Mutating a nanobody against a Paenibacillus putative transcriptional regulator

The target, a putative transcriptional regulator from Paenibacillus, is represented by this sequence: MELTVRIRLKDILQERNMSQHQLAKLTDLRPSTISDLCKPTISRVYLSTIAVICGALNISVNDLIVMEPPIPS

The binder is a nanobody with this starting sequence: QVQLQESGGGLVQAGGSLRLSCAASRSIDSFNTLNWYRQPPGMQRELVATIIYNGNTAYADSVKGRFTISRDRARNTVYLQMNSLKPEDTGVYYCNAGTLGYGAGEFYDYWGQGTQVTVSS

This is the structural model for those sequences.
Amino acid sequence: MELTVRIRLKDILQERNMSQHQLAKLTDLRPSTISDLCKPTISRVYLSTIAVICGALNISVNDLIVMEPPIPS
Amino acid sequence: QVQLQESGGGLVQAGGSLRLSCAASRSIDSFNTLNWYRQPPGMQRELVATIIYNGNTAYADSVKGRFTISRDRARNTVYLQMNSLKPEDTGVYYCNAGTLGYGAGEFYDYWGQGTQVTVSS
């Protein structure tokens, strides 16, 4: 079984009824940066981008970035 | 421990204005996010406006152009200026403040008690 990492940004935006445009405005990130992070094929992200998104949404890194399958805590 | 106290709600005719205030018991610079939510009668609480640590703002589409969130660091207060009010803006408005916690992945957010806004036609 191979562990993978997924970015939950699309899920979080849906849960909050928040658009990608609203997040881009809050974070000063390019809309294309936000849309790429919502794609299942995303493979790279800057640590600074993670920090800005987590701060703007008031979430932990663990809320944004998850292991698949989930590791029991 | 953080306490948030809203004020400025009331009854207003459609087309009118109100300014809501939310006084915080500690420096508002300690929060990542400052938010206004509202709960219309019989509906779920919904996000209305956000201002984050760097001053950037975002608004629900239904209030964009009519409402403005702001903050006054000297008074530890967050404001919601509501112009061109409509009956559908009626509801209980809540102040919310969030900060990141490091222990056990916990996030801290704090809620006020709410203030009633009623817009009559």
């Amino acid at each position: 079984m191979e562990l993978t990492v997924r970015i939950r940004l699309k899920d979080i935006l849906q849960e909050r009824n928040m658009s990608q445009h609203q997040l881009a405005k809050l974070t000063d990130l390019r809309p294309s940066t936000i849309s790429d992070l919502c794609k299942p094929t995303i493979s790279r992200v800057y640590l600074s981008t993670i920090a800005v998104i987590c701060g703007a949404l008031n979430i932990s890194v663990n809320d944004l970035i998850v292991m698949e399958p989930p590791i029991p805590s | 421990q953080v306490q948030l106290q809203e004020s400025g709600g009331g009854l207003v005719q459609a087309g009118g204005s109100l300014r809501l205030s939310c006084a915080a018991s500690r420096s508002i610079d300690s929060f990542n996010t400052l938010n206004w939510y509202r709960q219309p009668p019989g509906m779920q609480r919904e996000l209305v406006a956000t201002i984050i640590y760097n001053g950037n703002t975002a608004y629900a589409d239904s209030v964009k152009g009519r409402f403005t969130i702001s903050r006054d660091r000297a008074r530890n207060t967050v404001y919601l200026q509501m112009n061109s009010l409509k009956p559908e803006d009626t509801g209980v408005y809540y102040c919310n403040a969030g900060t990141l916690g490091y222990g056990a992945g916990e996030f801290y957010d704090y809620w006020g008690q709410g203030t009633q806004v009623t817009v009559s036609s």

The target site has two main stretches. One runs from Arg16 to Asp28 and mixes polar side chains with hydrophobic Met18 and Leu26. The other runs from Val52 to Asp63, passing from a helix into the loop formed by Asn58, Ile59 and Ser60. Each chain is numbered sequentially, without an antibody numbering scheme, and all mutations are in the binder. The structures and outcomes below are model predictions, plausible but untested by experiment.

The first mutant, Asn32Tyr+Thr99Ser+Phe107Leu, is predicted to bind worse than the starting design. It adds an aromatic ring to CDR1 and shrinks two CDR3 side chains. Neither design can be placed reliably on the target, so contacts cannot explain the difference. The starting design remains the running best.

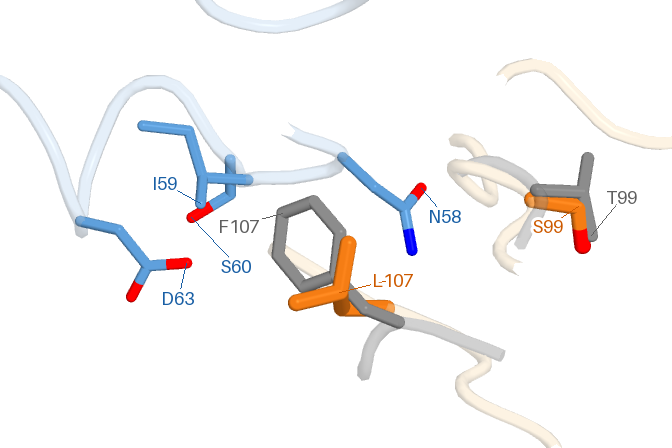
Phe107Leu and Thr99Ser near target Asn58, Ile59 and Ser60, with old side chains gray, new ones orange and target residues blue. Each close-up shows one of several predicted models, with close polar atoms joined by dashes; the text follows the consensus of the predictions, so the two can differ.

Gly105Ser leaves predicted affinity about the same. Serine adds a hydroxyl group and restricts the CDR3 backbone, but the binding arrangement stays uncertain, and the mutation is dropped.

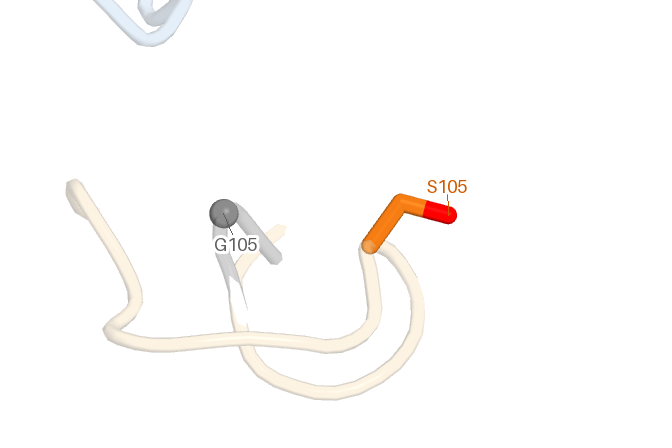
Gly105Ser, with the old binder laid onto the new pose and no target residue close enough to draw.

Tyr59Pro is predicted to improve binding. The nanobody now takes a defined position, with this CDR2 proline grazing target Gln22 and Lys25. Such light contact hardly explains the gain, which may come from stiffening the backbone or removing the bulky tyrosine. This mutant becomes the running best.

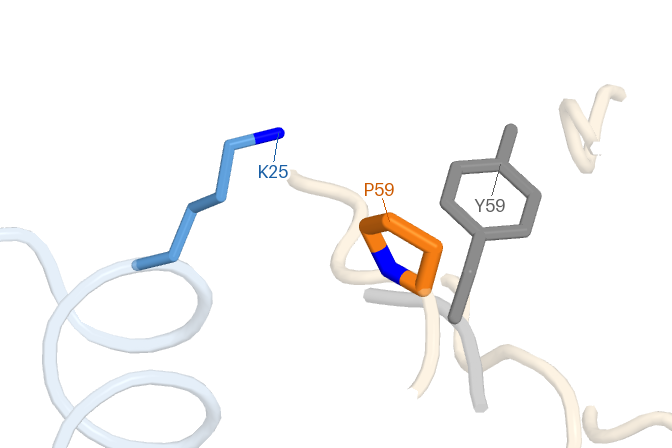
Tyr59Pro beside target Lys25.

Asn32His+Pro59Tyr is predicted to bind far more weakly, and is discarded. Binder Asn32 lies at the edge of contact with target Gly55 and Asn58, whereas the mutant has no dependable placement. Undoing the proline could be enough to explain this, although histidine may contribute.

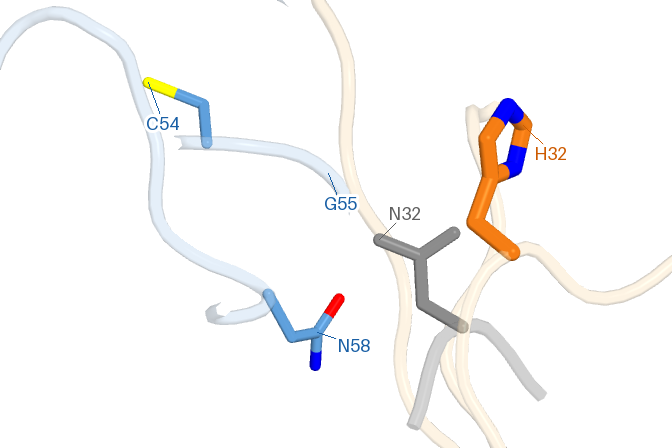
Asn32His beside target Cys54, Gly55 and Asn58.

With Asn56Thr+Leu100Asp, predicted affinity decreases sharply. In the running best, Asn56 of CDR2 rests against target Leu26 and hydrogen-bonds to both its backbone and target Asp28, while the backbone of binder Leu100 bonds to target Asn58. The mutant loses its defined position. Threonine may be too short to bridge the same partners, or the new charge may be unfavorable. Neither is kept.

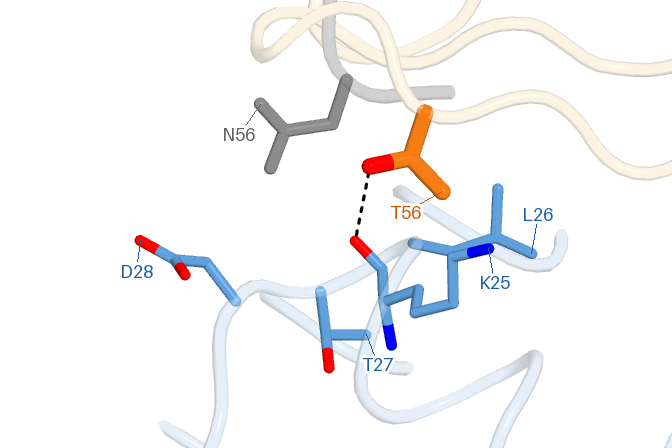
Asn56Thr with target Lys25 through Asp28.

Thr33Tyr is predicted to impair binding severely. The small CDR1 threonine fits against target Ala56 and Asn58, where the helix ends. With tyrosine the model finds no reliable complex, suggesting too little room for a ring, so threonine stays.

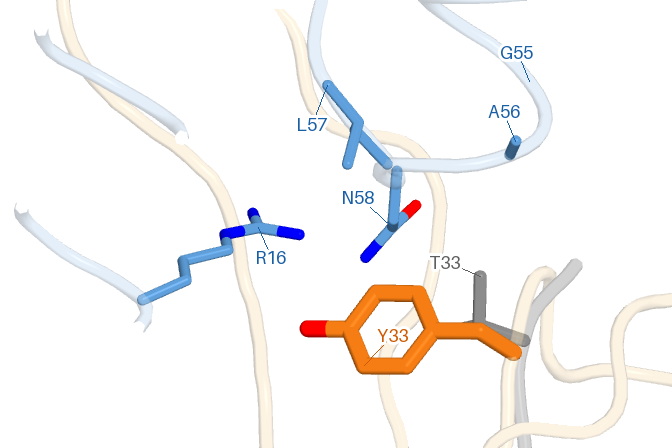
Thr33Tyr with target Arg16 and Gly55 through Asn58.

Leu100Val makes little difference to predicted binding and is not retained. The backbone hydrogen bond from this CDR3 position to target Asn58 gives way to a glancing contact. Neither that bond nor the full leucine side chain appears essential.

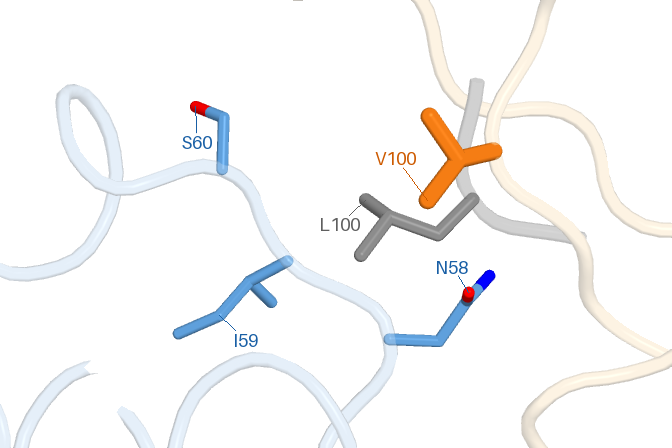
Leu100Val near target Asn58, Ile59 and Ser60.

Thr99Val+Leu100Pro is predicted to bind more tightly. Both positions exchange backbone hydrogen bonds to target Asn58 for light contact, and binder Thr33 stops packing against that residue, so the contacts do not explain the gain. Valine and proline might together favor a useful CDR3 shape. Both join Pro59 in the running best.

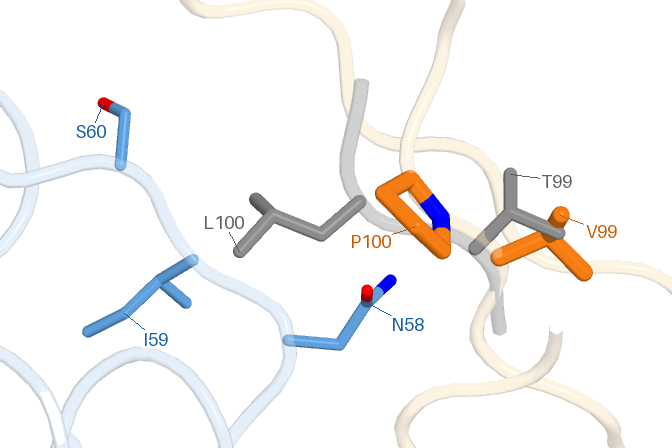
Thr99Val and Leu100Pro near target Asn58, Ile59 and Ser60.

Asn56Asp is predicted to bind much worse, and is rejected. The bridge to target Leu26 and Asp28 gives way to an uncertain arrangement. Aspartate has nearly the shape of asparagine, but its charged side chain cannot donate hydrogen bonds and would face the negative target Asp28. Lost donation and repulsion are therefore both plausible causes.

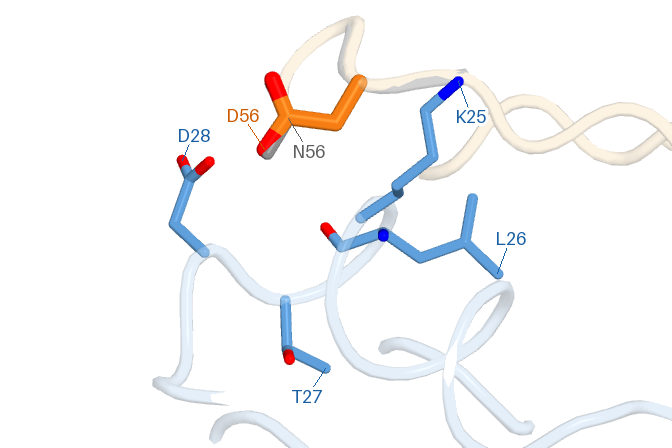
Asn56Asp laid onto the earlier design's pose, with target Lys25 through Asp28.

Gly98Trp causes a large decrease in predicted affinity. This CDR3 glycine only brushes target Asn58, yet the tryptophan mutant cannot be placed with confidence. The largest side chain may crowd the interface or distort the loop, and glycine is retained.

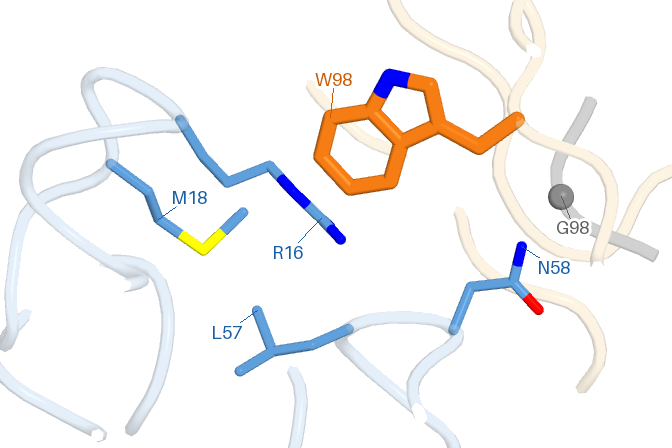
Gly98Trp with target Arg16, Met18, Leu57 and Asn58.

Tyr53His+Pro59Asp is predicted to impair binding. In CDR2, Tyr53 lies against target Gly55, whereas histidine makes no consistent contact. Binder Asp59 gains a backbone hydrogen bond to target Gln22 but lacks proline's rigidity. Either mutation could be responsible, and neither is carried forward.

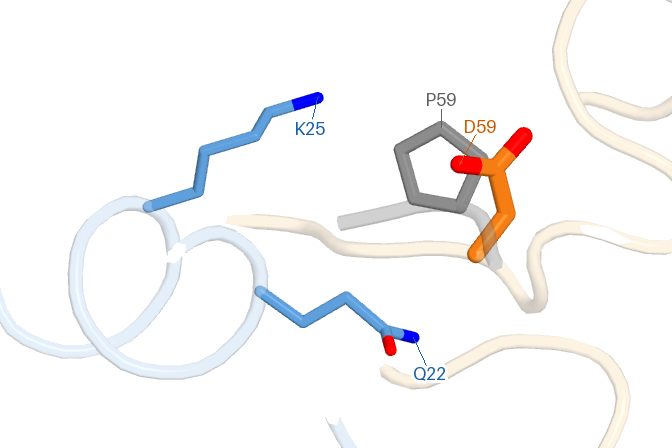
Pro59Asp beside target Gln22 and Lys25.

For Thr33Asn+Phe107Pro+Asp109Asn, predicted affinity increases. Binder Asn33 hydrogen-bonds to the backbone of target Ala56, where threonine only packed. In CDR3, Pro107 covers target Asn58, Ile59 and Ser60 as phenylalanine did, and Asn109 turns a marginal contact with target Asn58 into a hydrogen bond. The new bonds may outweigh an unfavorable approach of binder Glu106 to target Asp63, though no single mutation can be credited. All three enter the running best.

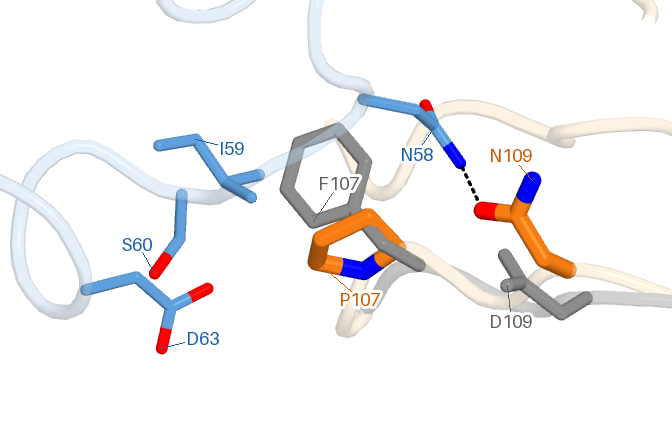
Phe107Pro and Asp109Asn with target Asn58, Ile59, Ser60 and Asp63.

Gly98Thr is predicted to bind far more weakly, so glycine stays. Its faint contact with target Asn58 is again replaced by an unreliable placement. Since both threonine and tryptophan are costly, this position may have no room for a side chain, or may need backbone angles that glycine adopts most easily.

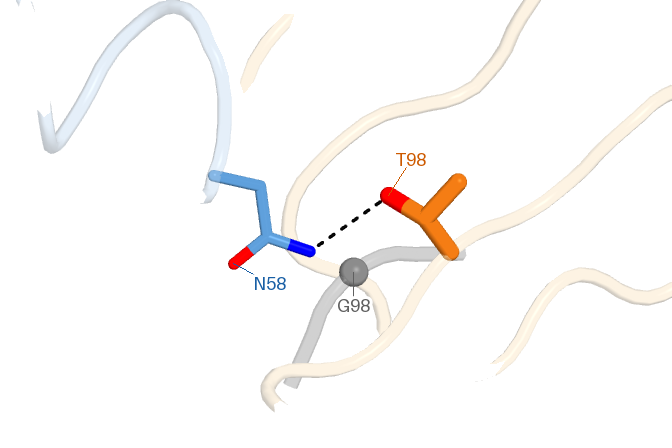
Gly98Thr beside target Asn58.

Asn33Asp is predicted to impair binding greatly, and is set aside. The aspartate side chain cannot donate to the backbone of target Ala56, and the residue bonds to target Asn58 instead. Binder Asn32 trades its packing against target Gly55 and its bond to target Asn58 for a bond to the Gly55 backbone. Binder Lys64 and Gly101 gain bonds to target His21 and Asn58 respectively, while binder Leu47 loses its packing with target Met18. New hydrogen bonds apparently do not compensate for the altered fit.

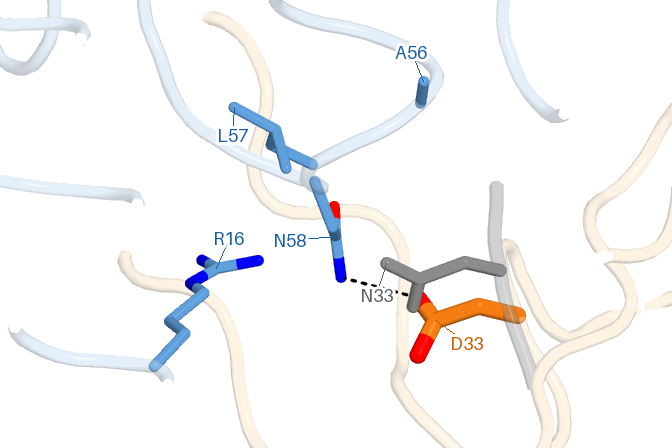
Asn33Asp with target Arg16, Ala56, Leu57 and Asn58.

With Thr57Phe, predicted affinity is essentially unchanged. Both the old and new CDR2 residues merely skim target Lys25 and Leu26, so the added hydrophobic surface seems to go unused. The running best keeps threonine.

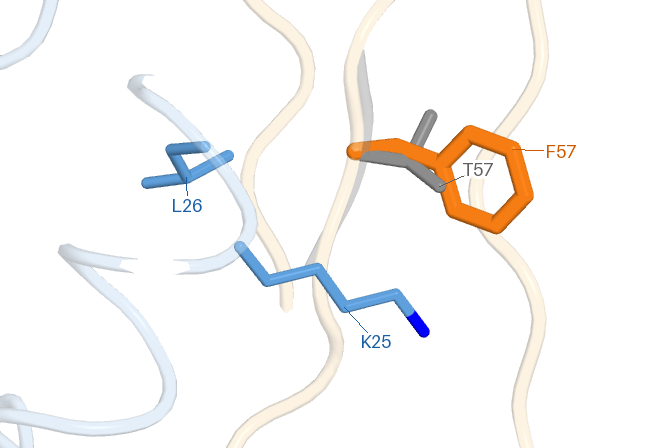
Thr57Phe near target Lys25 and Leu26.

Ile52Met+Asn56His+Pro107Phe is predicted to bind much worse, and is dropped. It alters binder Ile52, which nestles against target Leu26 and Ala56, the Asn56 bridge to target Leu26 and Asp28, and the proline covering the target loop. No reliable complex remains. Phenylalanine covered that loop in earlier designs, which casts suspicion on the CDR2 mutations without isolating either.

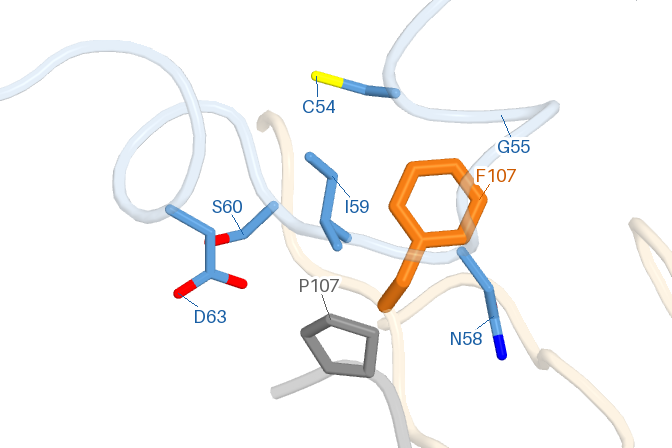
Pro107Phe with target Gly55, Asn58, Ile59, Ser60 and Asp63.

Asn33Arg+Gly98Phe decreases predicted affinity steeply and is not kept. The old residues bond to the backbone of target Ala56 and graze target Asn58, respectively, while the mutant has no well-defined position. Crowding is a reasonable inference, since tyrosine at 33 and tryptophan at 98 were each costly alone.

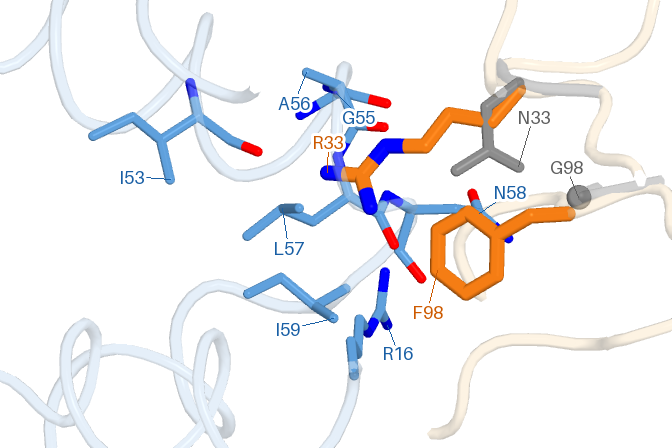
Asn33Arg and Gly98Phe laid onto the earlier design's pose, with target Arg16 and Gly55 through Ile59.

Tyr53Arg is predicted to bind about as well as the running best, which stays unchanged. Arginine gives up tyrosine's packing against target Gly55 and finds no lasting partner. That contact thus seems dispensable, hinting that the cost of Tyr53His+Pro59Asp came from position 59, although histidine was never tried alone.

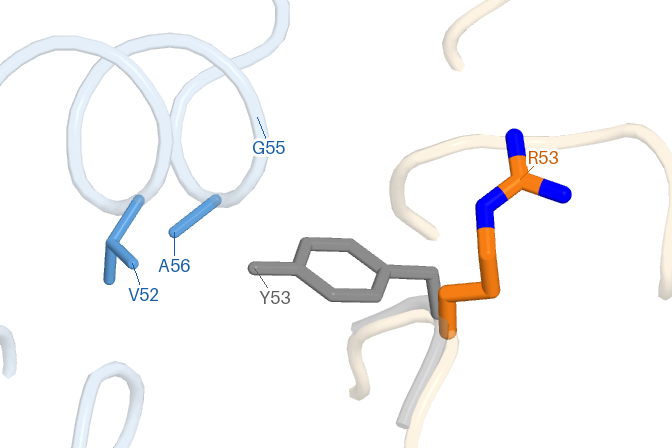
Tyr53Arg near target Val52, Gly55 and Ala56.

The best design overall carries Thr33Asn+Tyr59Pro+Thr99Val+Leu100Pro+Phe107Pro+Asp109Asn. It has a confidently modelled interface and is predicted to bind far better than the starting design. Its sequence is: QVQLQESGGGLVQAGGSLRLSCAASRSIDSFNNLNWYRQPPGMQRELVATIIYNGNTAPADSVKGRFTISRDRARNTVYLQMNSLKPEDTGVYYCNAGVPGYGAGEPYNYWGQGTQVTVSS

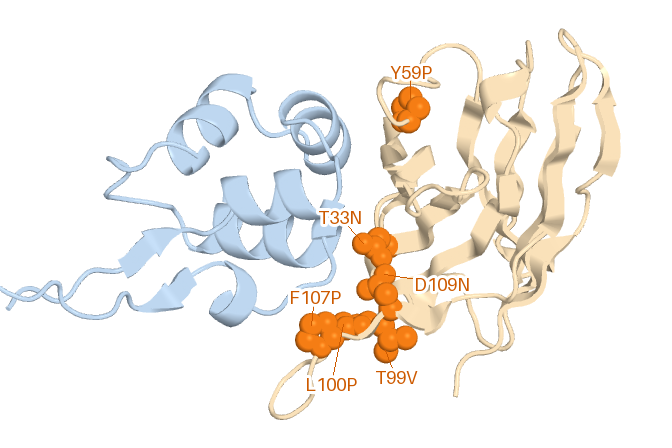
The whole final complex, with the target pale blue, the binder pale orange and side chains that differ from the start as orange spheres.

The predictions favor a binder that meets this target with neutral amides and compact packing. Asparagine suits binder position 56, bridging the backbone of target Leu26 and target Asp28, and position 33, bonding to the backbone of target Ala56. Target Asn58 is a hydrogen-bonding hub for binder Asn32 and Asn109 and, in the final model, the backbones of binder Val99 and Tyr108. Around these bonds, binder Thr50, Ile52 and Ala58 gather against target Leu26, framework Leu47 meets target Met18, and binder Pro107 covers the target loop.

The predictions also favor proline at binder position 59 and glycine at 98, probably for their effects on shape, while Val99 and Pro100 are supported only as a pair. They disfavor aspartate at 33 or 56, bulky residues at 33, and every side chain tried at 98. Arginine at 53 and phenylalanine at 57 are tolerated but offer no predicted gain.